Mutations in a helical minibinder against an anti-sigma factor antagonist

The target was the anti-sigma factor antagonist from Desulfatirhabdium butyrativorans.

Target sequence: MDILTETAAERTIGRLKGRMDTLTTKTFDQWFANQMEQSRTRLILDMSELVYISSSGLRSLLAAAKQIKAAGGTLVLCGLTGVVRQVFQLSGFFTIFQVVDDLDKALQATG

Starting binder sequence: SESEEEEEEEELERLLRRLGSALALLLRIFERIRRGESSEELIRELRRVQRRVRRYLRRYWFSEEEEEEEEENQ

The predicted pose of the binder on its target:
């Protein structure tokens, strides 16, 4: 899994690519810890190129969202498609996360 | 005070682990359904695990005072 980092008007965009499974979730955890270390608490996760997420990945997203909430920040997800979107529906994650269609909408929601 | 913070962190970690386990079970059932399995027993199991996931998710995400109003038949 690769994560491409961008900043746009005080927002940090993490573009997730590939699979978020037991082995690659650590990449996300380290990326997220780095953002918190830099006090970047206005985050957008673009998941449009993420094709799979495991229970470990879901758990890590929840933990990250909890930390951002505690810091008074914001977390917006976008681009959920395919199996990943279905997993979010089944797990009830749409009741917790702010999810929008795409990056343009996410930039509007955090602007 | 430090002891209370450690107990709260331990509780959240325990909830997250249990939530993770329930999510893993949910995803395995989902995969079986995607592969074509269909039975009343599988659907009942799915609903039971979904309720468990929702319960742990609410406990992990919200404060304690919100949970007791939403108790189901289980």
């Amino acid at each position: 899994m690769d994560i491409l980092t961008e900043t746009a008007a005080e927002r940090t965009i993490g573009r997730l690519k590939g699979r978020m499974d037991t082995l690659t979730t650590k990449t996300f955890d380290q990326w997220f810890a780095n953002q918190m270390e830099q006090s970047r608490t206005r985050l957008i996760l673009d998941m449009s190129e993420l094709v799979y997420i495991s229970s470990s990945g879901l758990r890590s997203l929840l933990a990250a969202a909890k930390q951002i909430k505690a810091a008074g920040g914001t977390l917006v997800l976008c681009g959920l498609t395919g199996v990943v979107r279905q997993v979010f529906q089944l797990s009830g994650f749409f009741t917790i996360f702010q999810v929008v269609d795409d990056l343009d909408k996410a930039l509007q929601a955090t602007g | 005070s430090e002891s209370e913070e450690e107990e709260e962190e331990e509780e959240l970690e325990r909830l997250l682990r249990r939530l993770g386990s329930a999510l893993a079970l949910l995803l395995r059932i989902f995969e079986r359904i995607r592969r074509g399995e269909s039975s009343e027993e599988l659907i009942r199991e799915l609903r039971r695990v979904q309720r468990r996931v929702r319960r742990y998710l609410r406990r992990y995400w919200f404060s304690e005072e919100e949970e007791e109003e939403e108790e189901e038949n289980q």

All structures and binding changes described here were predicted by computer, and none was measured.

The first design combined L26M and F30M in the binder's first helix, and it ranked about level with the starting sequence. Each methionine took over the contacts of the residue it replaced, M26 with the target's L90 and S91, and M30 with Q86, V87 and L90. This largely nonpolar stretch of target helix apparently accepted a flexible hydrophobic chain in place of a branched or aromatic one. The starting sequence remained the parent, the running best on which each new design was built.

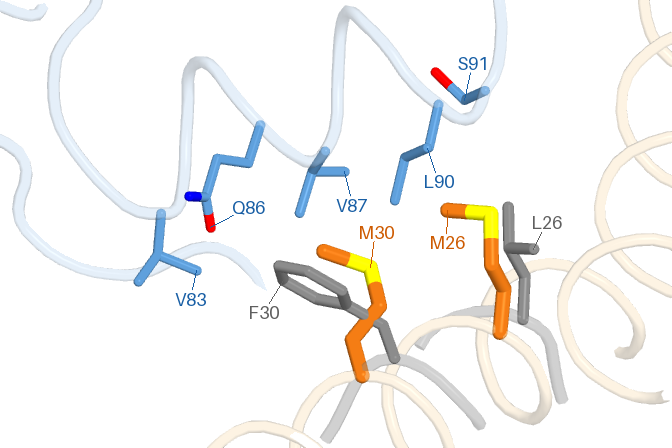
L26M and F30M beside target V83, Q86, V87, L90 and S91, with old side chains in gray, new ones in orange and target residues in blue. The close-ups each come from a single predicted structure, whose polar contacts are dashed; some don't hold up in repeat predictions, and the text doesn't count them.

L19S, F30L and R34L together were predicted to diminish binding sharply. L19 had rested against the target's L62, whereas the small, polar serine found no steady partner. L30 kept V87 and L90 but lost Q86, and L34 settled against V83, which the arginine had only grazed. Binder L16 also came away from target R59. Uncovering L62 was one plausible cost, though the mutations were not tested separately. None was kept.

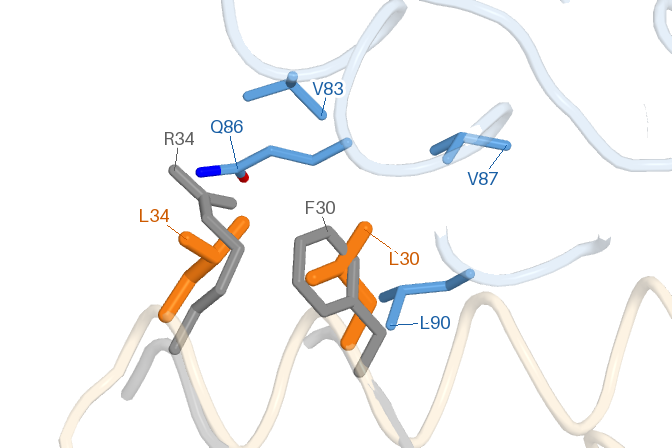
F30L and R34L near target V83, Q86, V87 and L90.

A design carrying G20E and E68V ranked better than the parent. G20, in the first helix, had hardly reached the target's S55 and R59. Glutamate lay against S55, S56 and R59 and formed a salt bridge with that arginine, although binder L19 loosened its hold on L62. Position 68, in the second helix, had no steady contact before or after. The new charge pair was therefore the likelier source of the gain, perhaps aided by glutamate's greater tendency to form a helix. Both mutations were carried forward.

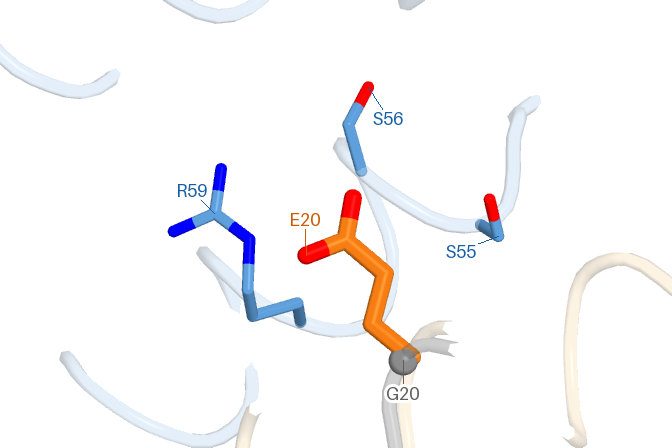
G20E with target S55, S56 and R59.

The combination of L19F, E20L and L23N was expected to hurt considerably. F19 reached the target's L62 and F93, but L20, while still touching S55 and R59, could not form the salt bridge. L23 had nestled among S55, L58 and F93, and asparagine exchanged those contacts for a hydrogen bond to S91. Binder L26 and L27 lost contacts too. One polar bond probably could not repay the loss of both a charge pair and a well-buried leucine, and the parent stood.

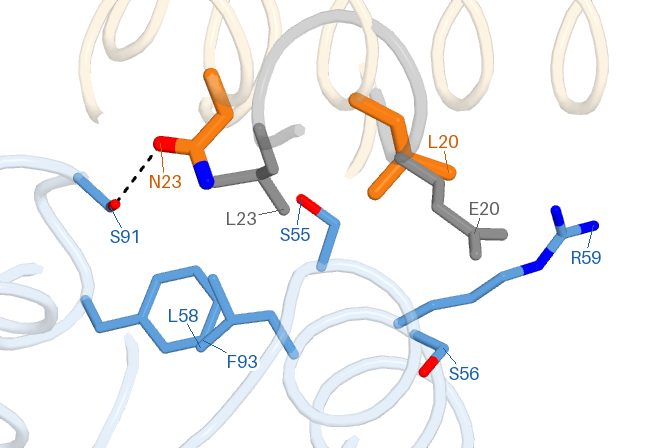
E20L and L23N among target S55, S56, L58, R59, S91 and F93.

With E20G and L23W, the ranking fell far below the parent's. Glycine gave up the salt bridge, though binder E13 now paired with target R59. Tryptophan retained the leucine's partners, added S54, V87 and F88, and hydrogen-bonded to the backbone of I53. Meanwhile, binder L26 lost L90 and S91, and L27 lost S54. The bulky ring may have made room for itself at its neighbors' expense, so the design was dropped despite that residue's wider reach.

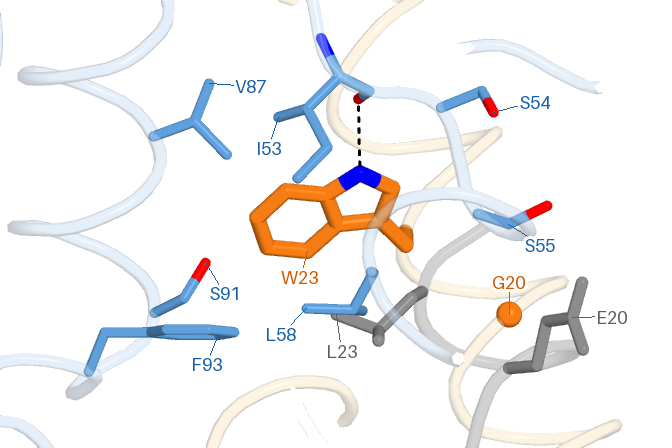
L23W and E20G, shown with target I53, S54, S55, L58, V87, S91 and F93.

Introducing L26K and L27R was predicted to diminish binding severely. In the parent, L26 covered the target's L90 and S91, while L27 sat against S54, S55 and V87. The variant could not be placed reliably on the target, so its contacts were unknown. Burying charges on this uncharged surface would mean stripping them of water without offering a counter-charge, a reasonable explanation for the result. Both leucines stayed.

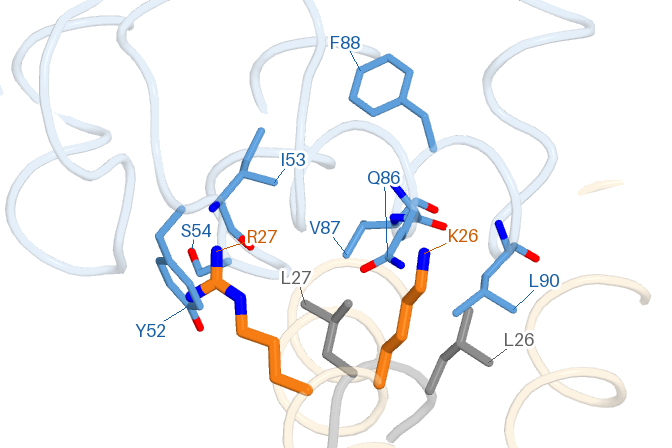
L26K and L27R laid onto the parent's pose, near target Y52, I53, S54, Q86, V87, F88 and L90.

E20G paired with L57V ranked worse. Glycine again removed the salt bridge to the target's R59. In the second helix, L57 had spanned the hydrophobic cluster of target L62, F93 and I96, and the shorter valine reached only F93 and I96. Binder L23 also lost touch with F93. Either mutation could have contributed, and neither was retained.

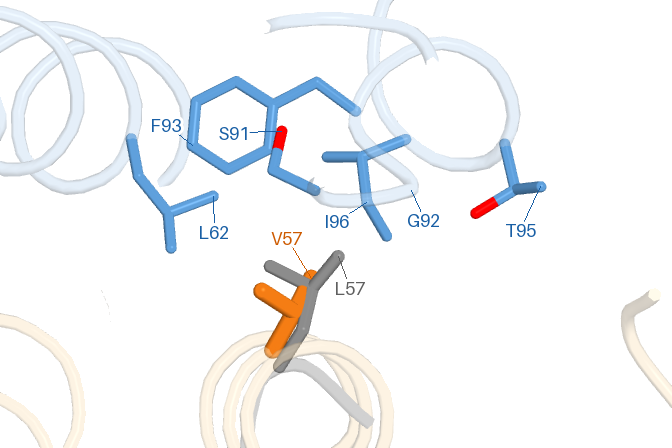
L57V against target L62, S91, G92, F93, T95 and I96.

When E20G was combined with Q50N, the change was expected to hurt. G20 only skimmed the target's S55 and R59. Q50, in the second helix, had hydrogen-bonded to the backbone of L90, but asparagine, shorter by one methylene, merely brushed L90 and S91. Both side chains seemed to have lacked the reach for the polar interactions of the parent, which was kept.

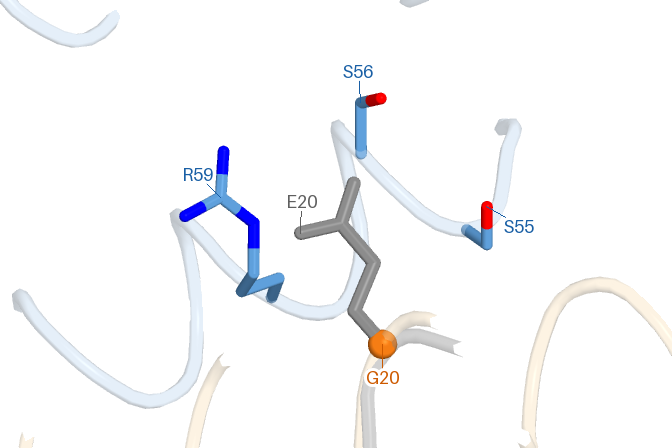
E20G beside target S55, S56 and R59.

E20S, L57N and F62L made a design that ranked much worse. Serine touched the target's R59 without pairing with its charge, a role that passed to binder E13. N57 hydrogen-bonded to the backbone of S91 and kept I96, but let go of L62 and F93. Binder position 62 had no steady contact with either side chain. A polar amide at the hydrophobic cluster probably compounded the loss of E20, and the mutations were discarded.

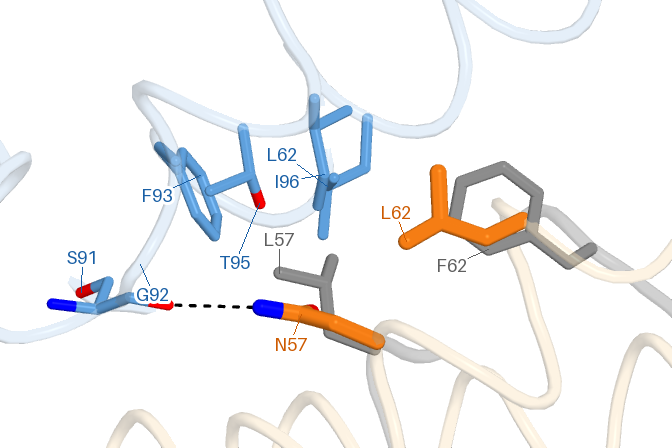
L57N and F62L, with target L62, S91, G92, F93, T95 and I96.

The set S3A, E64V and E65Q was predicted to boost binding. None of the original residues had engaged the target steadily, and A3 did not either. Toward the end of the second helix, however, V64 now leaned on the target's K66 and Q65 on K69, while the inherited V68 met K69 and A70. Binder R54 gained a hydrogen bond to the L90 backbone, although Y60 lost its hold on L62 and K66, and E20 left S56. Lysine has a long nonpolar stem, and covering it may have been worth more than keeping unpaired glutamates nearby. No single mutation could be credited, and this design became the parent.

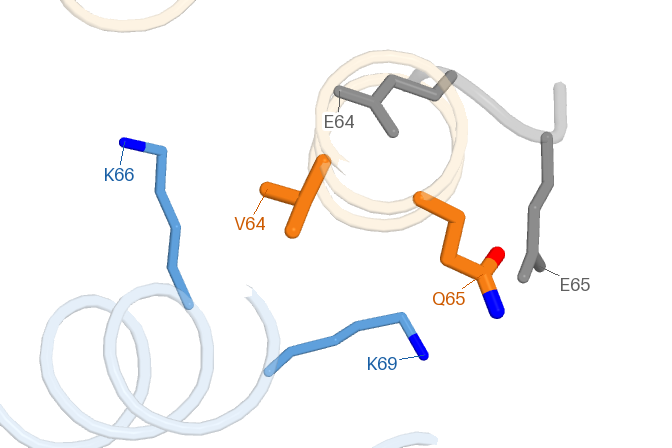
E64V and E65Q at target K66 and K69, with the old binder laid onto the new pose.

F30L, R34H and L57V left predicted binding essentially unchanged. L30 held the target's V87 and L90 but not Q86, which instead formed a hydrogen bond with H34. Like the arginine before it, H34 touched V83. V57 kept F93 and I96 while losing L62 and G92, and binder Y60 bonded to the backbone of L62. Smaller hydrophobic residues at 30 and 57 thus seemed tolerable, at least in this company, hinting that E20G had mattered in the earlier design with L57V. The parent was not replaced.

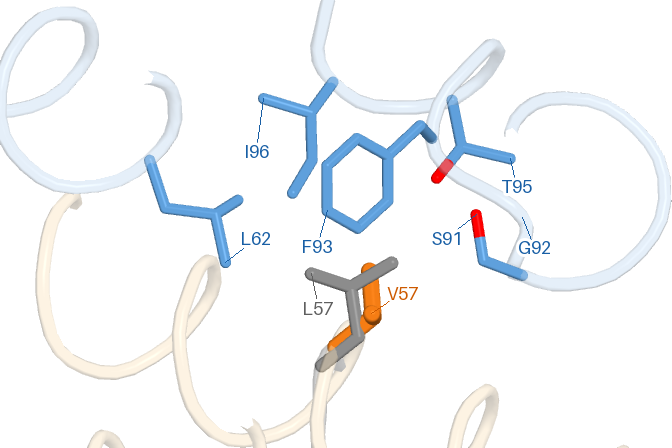
L57V near target L62, S91, G92, F93, T95 and I96.

A large drop in predicted binding followed E20W and Y60L. Tryptophan lay across the target's R59 and L62, giving up S55 and the salt bridge. Y60 had been in only faint contact with L62, A63 and K66, and leucine made no steady contact at all. Binder L16, L26 and R54 each lost an interaction as well. An aromatic ring was probably a poor substitute for an acid beside R59, though Y60L may have shared the blame. Neither went forward.

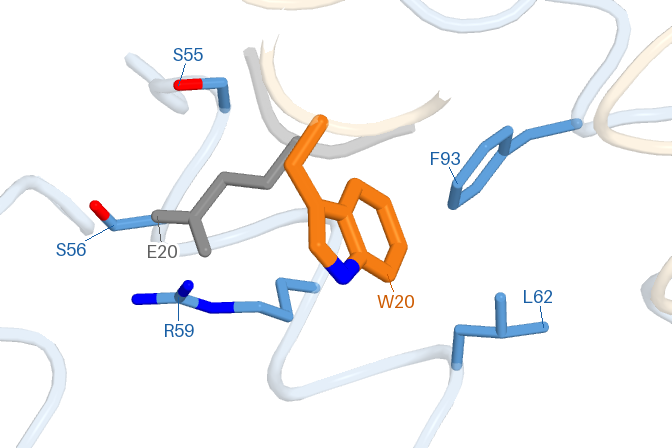
E20W with target S55, S56, R59, L62 and F93.

The design with L27W and Q50L ranked far worse than the parent. W27 left the target's S54 and S55, kept V87, and extended to Y52, I53 and V83, hydrogen-bonding to the I53 backbone. L50 touched L90 but could not bond to its backbone as glutamine had. Binder L26 lost L90 and S91, just as it had with L23W, suggesting again that a tryptophan in the middle of the interface displaced its neighbors. Both mutations were set aside.

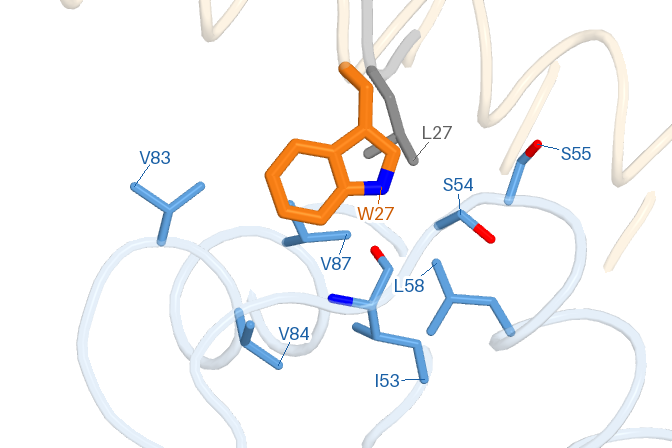
L27W among target I53, S54, S55, L58, V83, V84 and V87.

L12V, F30L and E40P were expected neither to help nor to hurt. Valine weakened the contact that L12 had made with the target's K66, while L30 reached V83 as well as Q86, V87 and L90. Position 40 stayed clear of the target, even as proline. Leucine had now twice appeared at 30 without a net penalty, so the earlier steep drop more likely involved L19S or R34L. The parent remained in place.

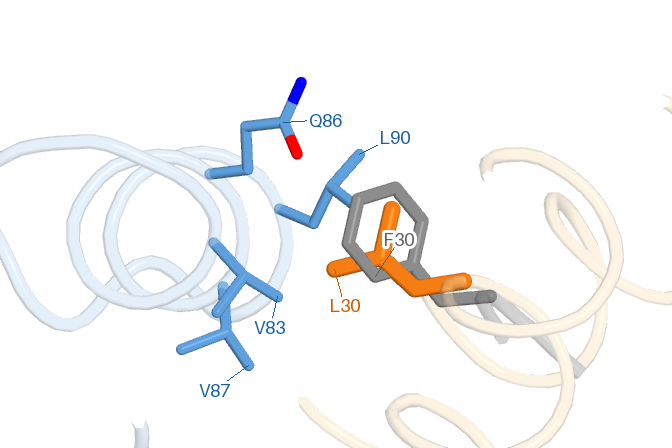
F30L against target V83, Q86, V87 and L90.

Combining L19F with L26I was predicted to diminish binding. F19 added the target's F93 to the existing contact with L62, but binder L23 lost F93, as though the ring had taken its place. I26 kept L90 and lost S91, and the bond from binder R54 to the L90 backbone disappeared. Isoleucine branches closer to the backbone than leucine or methionine does, which may have fitted this spot less well. The design was not adopted.

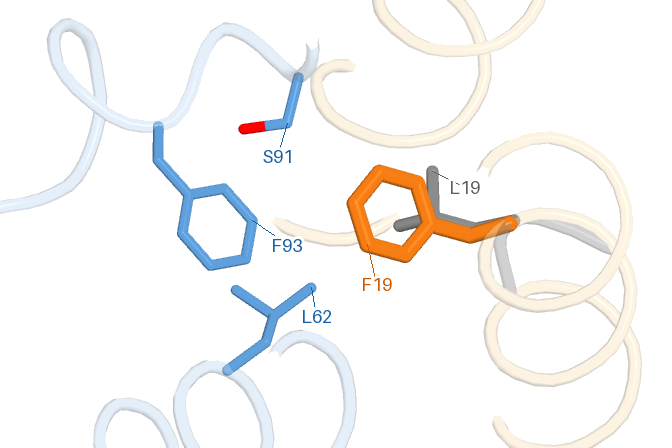
L19F beside target L62, S91 and F93.

L16S, L26I and Y60L together were expected to hurt substantially. S16 replaced the leucine's nonpolar contact with the target's R59 by a hydrogen bond, I26 again missed S91, and L60 only grazed L62 and K66. Binder R34 lost V83, V53 lost S91, and R54 lost its bond to the Q89 backbone. Exposing the stem of R59 may have been costly. Both designs containing Y60L fell steeply, but the tyrosine's faint contacts did not explain why. These mutations were also left behind.

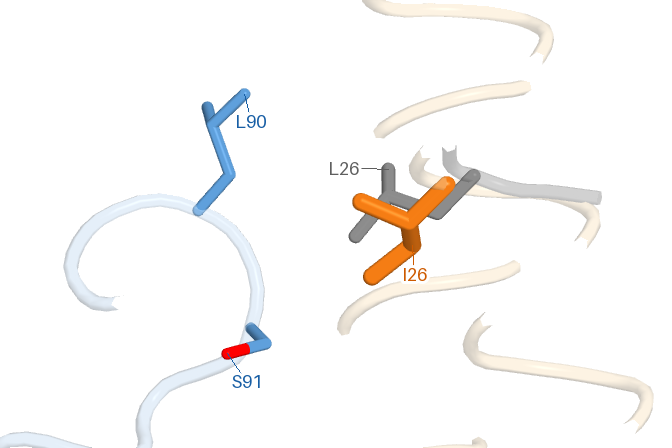
L26I next to target L90 and S91.

The best design overall therefore carried S3A, G20E, E64V, E65Q and E68V. It ranked better than the start, and its interface was predicted with confidence.

Final binder sequence: SEAEEEEEEEELERLLRRLESALALLLRIFERIRRGESSEELIRELRRVQRRVRRYLRRYWFSVQEEVEEEENQ

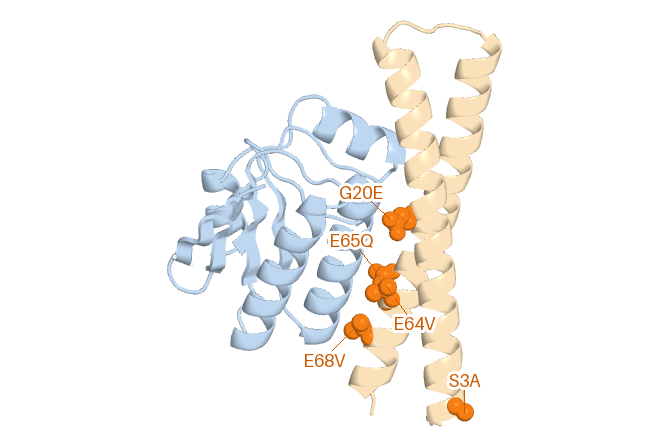
The final complex, with the target in pale blue, the binder in pale orange and side chains that differ from the start as orange spheres.

The predictions favored a hydrophobic center of moderately sized side chains: binder L19, L23, L26, L27 and L57, over the surface formed by target L58, L62, V87, L90, F93 and I96. Methionine at 26, methionine or leucine at 30, and valine at 57 each appeared in designs that held their rank. Designs with polar or charged residues in this center, tryptophan at 23 or 27, phenylalanine at 19 or isoleucine at 26 all ranked worse, though each carried more than one mutation.

Around that center, the predictions favored glutamate at 20 to pair with the target's R59, with L16 lying alongside, and the long polar side chains of Q50 and R54 to reach the backbone at Q89 and L90. They also favored keeping Y60 and W61 and placing uncharged residues at 64, 65 and 68, against target K66, K69 and A70, while binder E9 and E67 supplied salt bridges to K66. The main thing to avoid, by these predictions, was trading a snug hydrophobic contact or the E20 salt bridge for extra bulk or a lone hydrogen bond.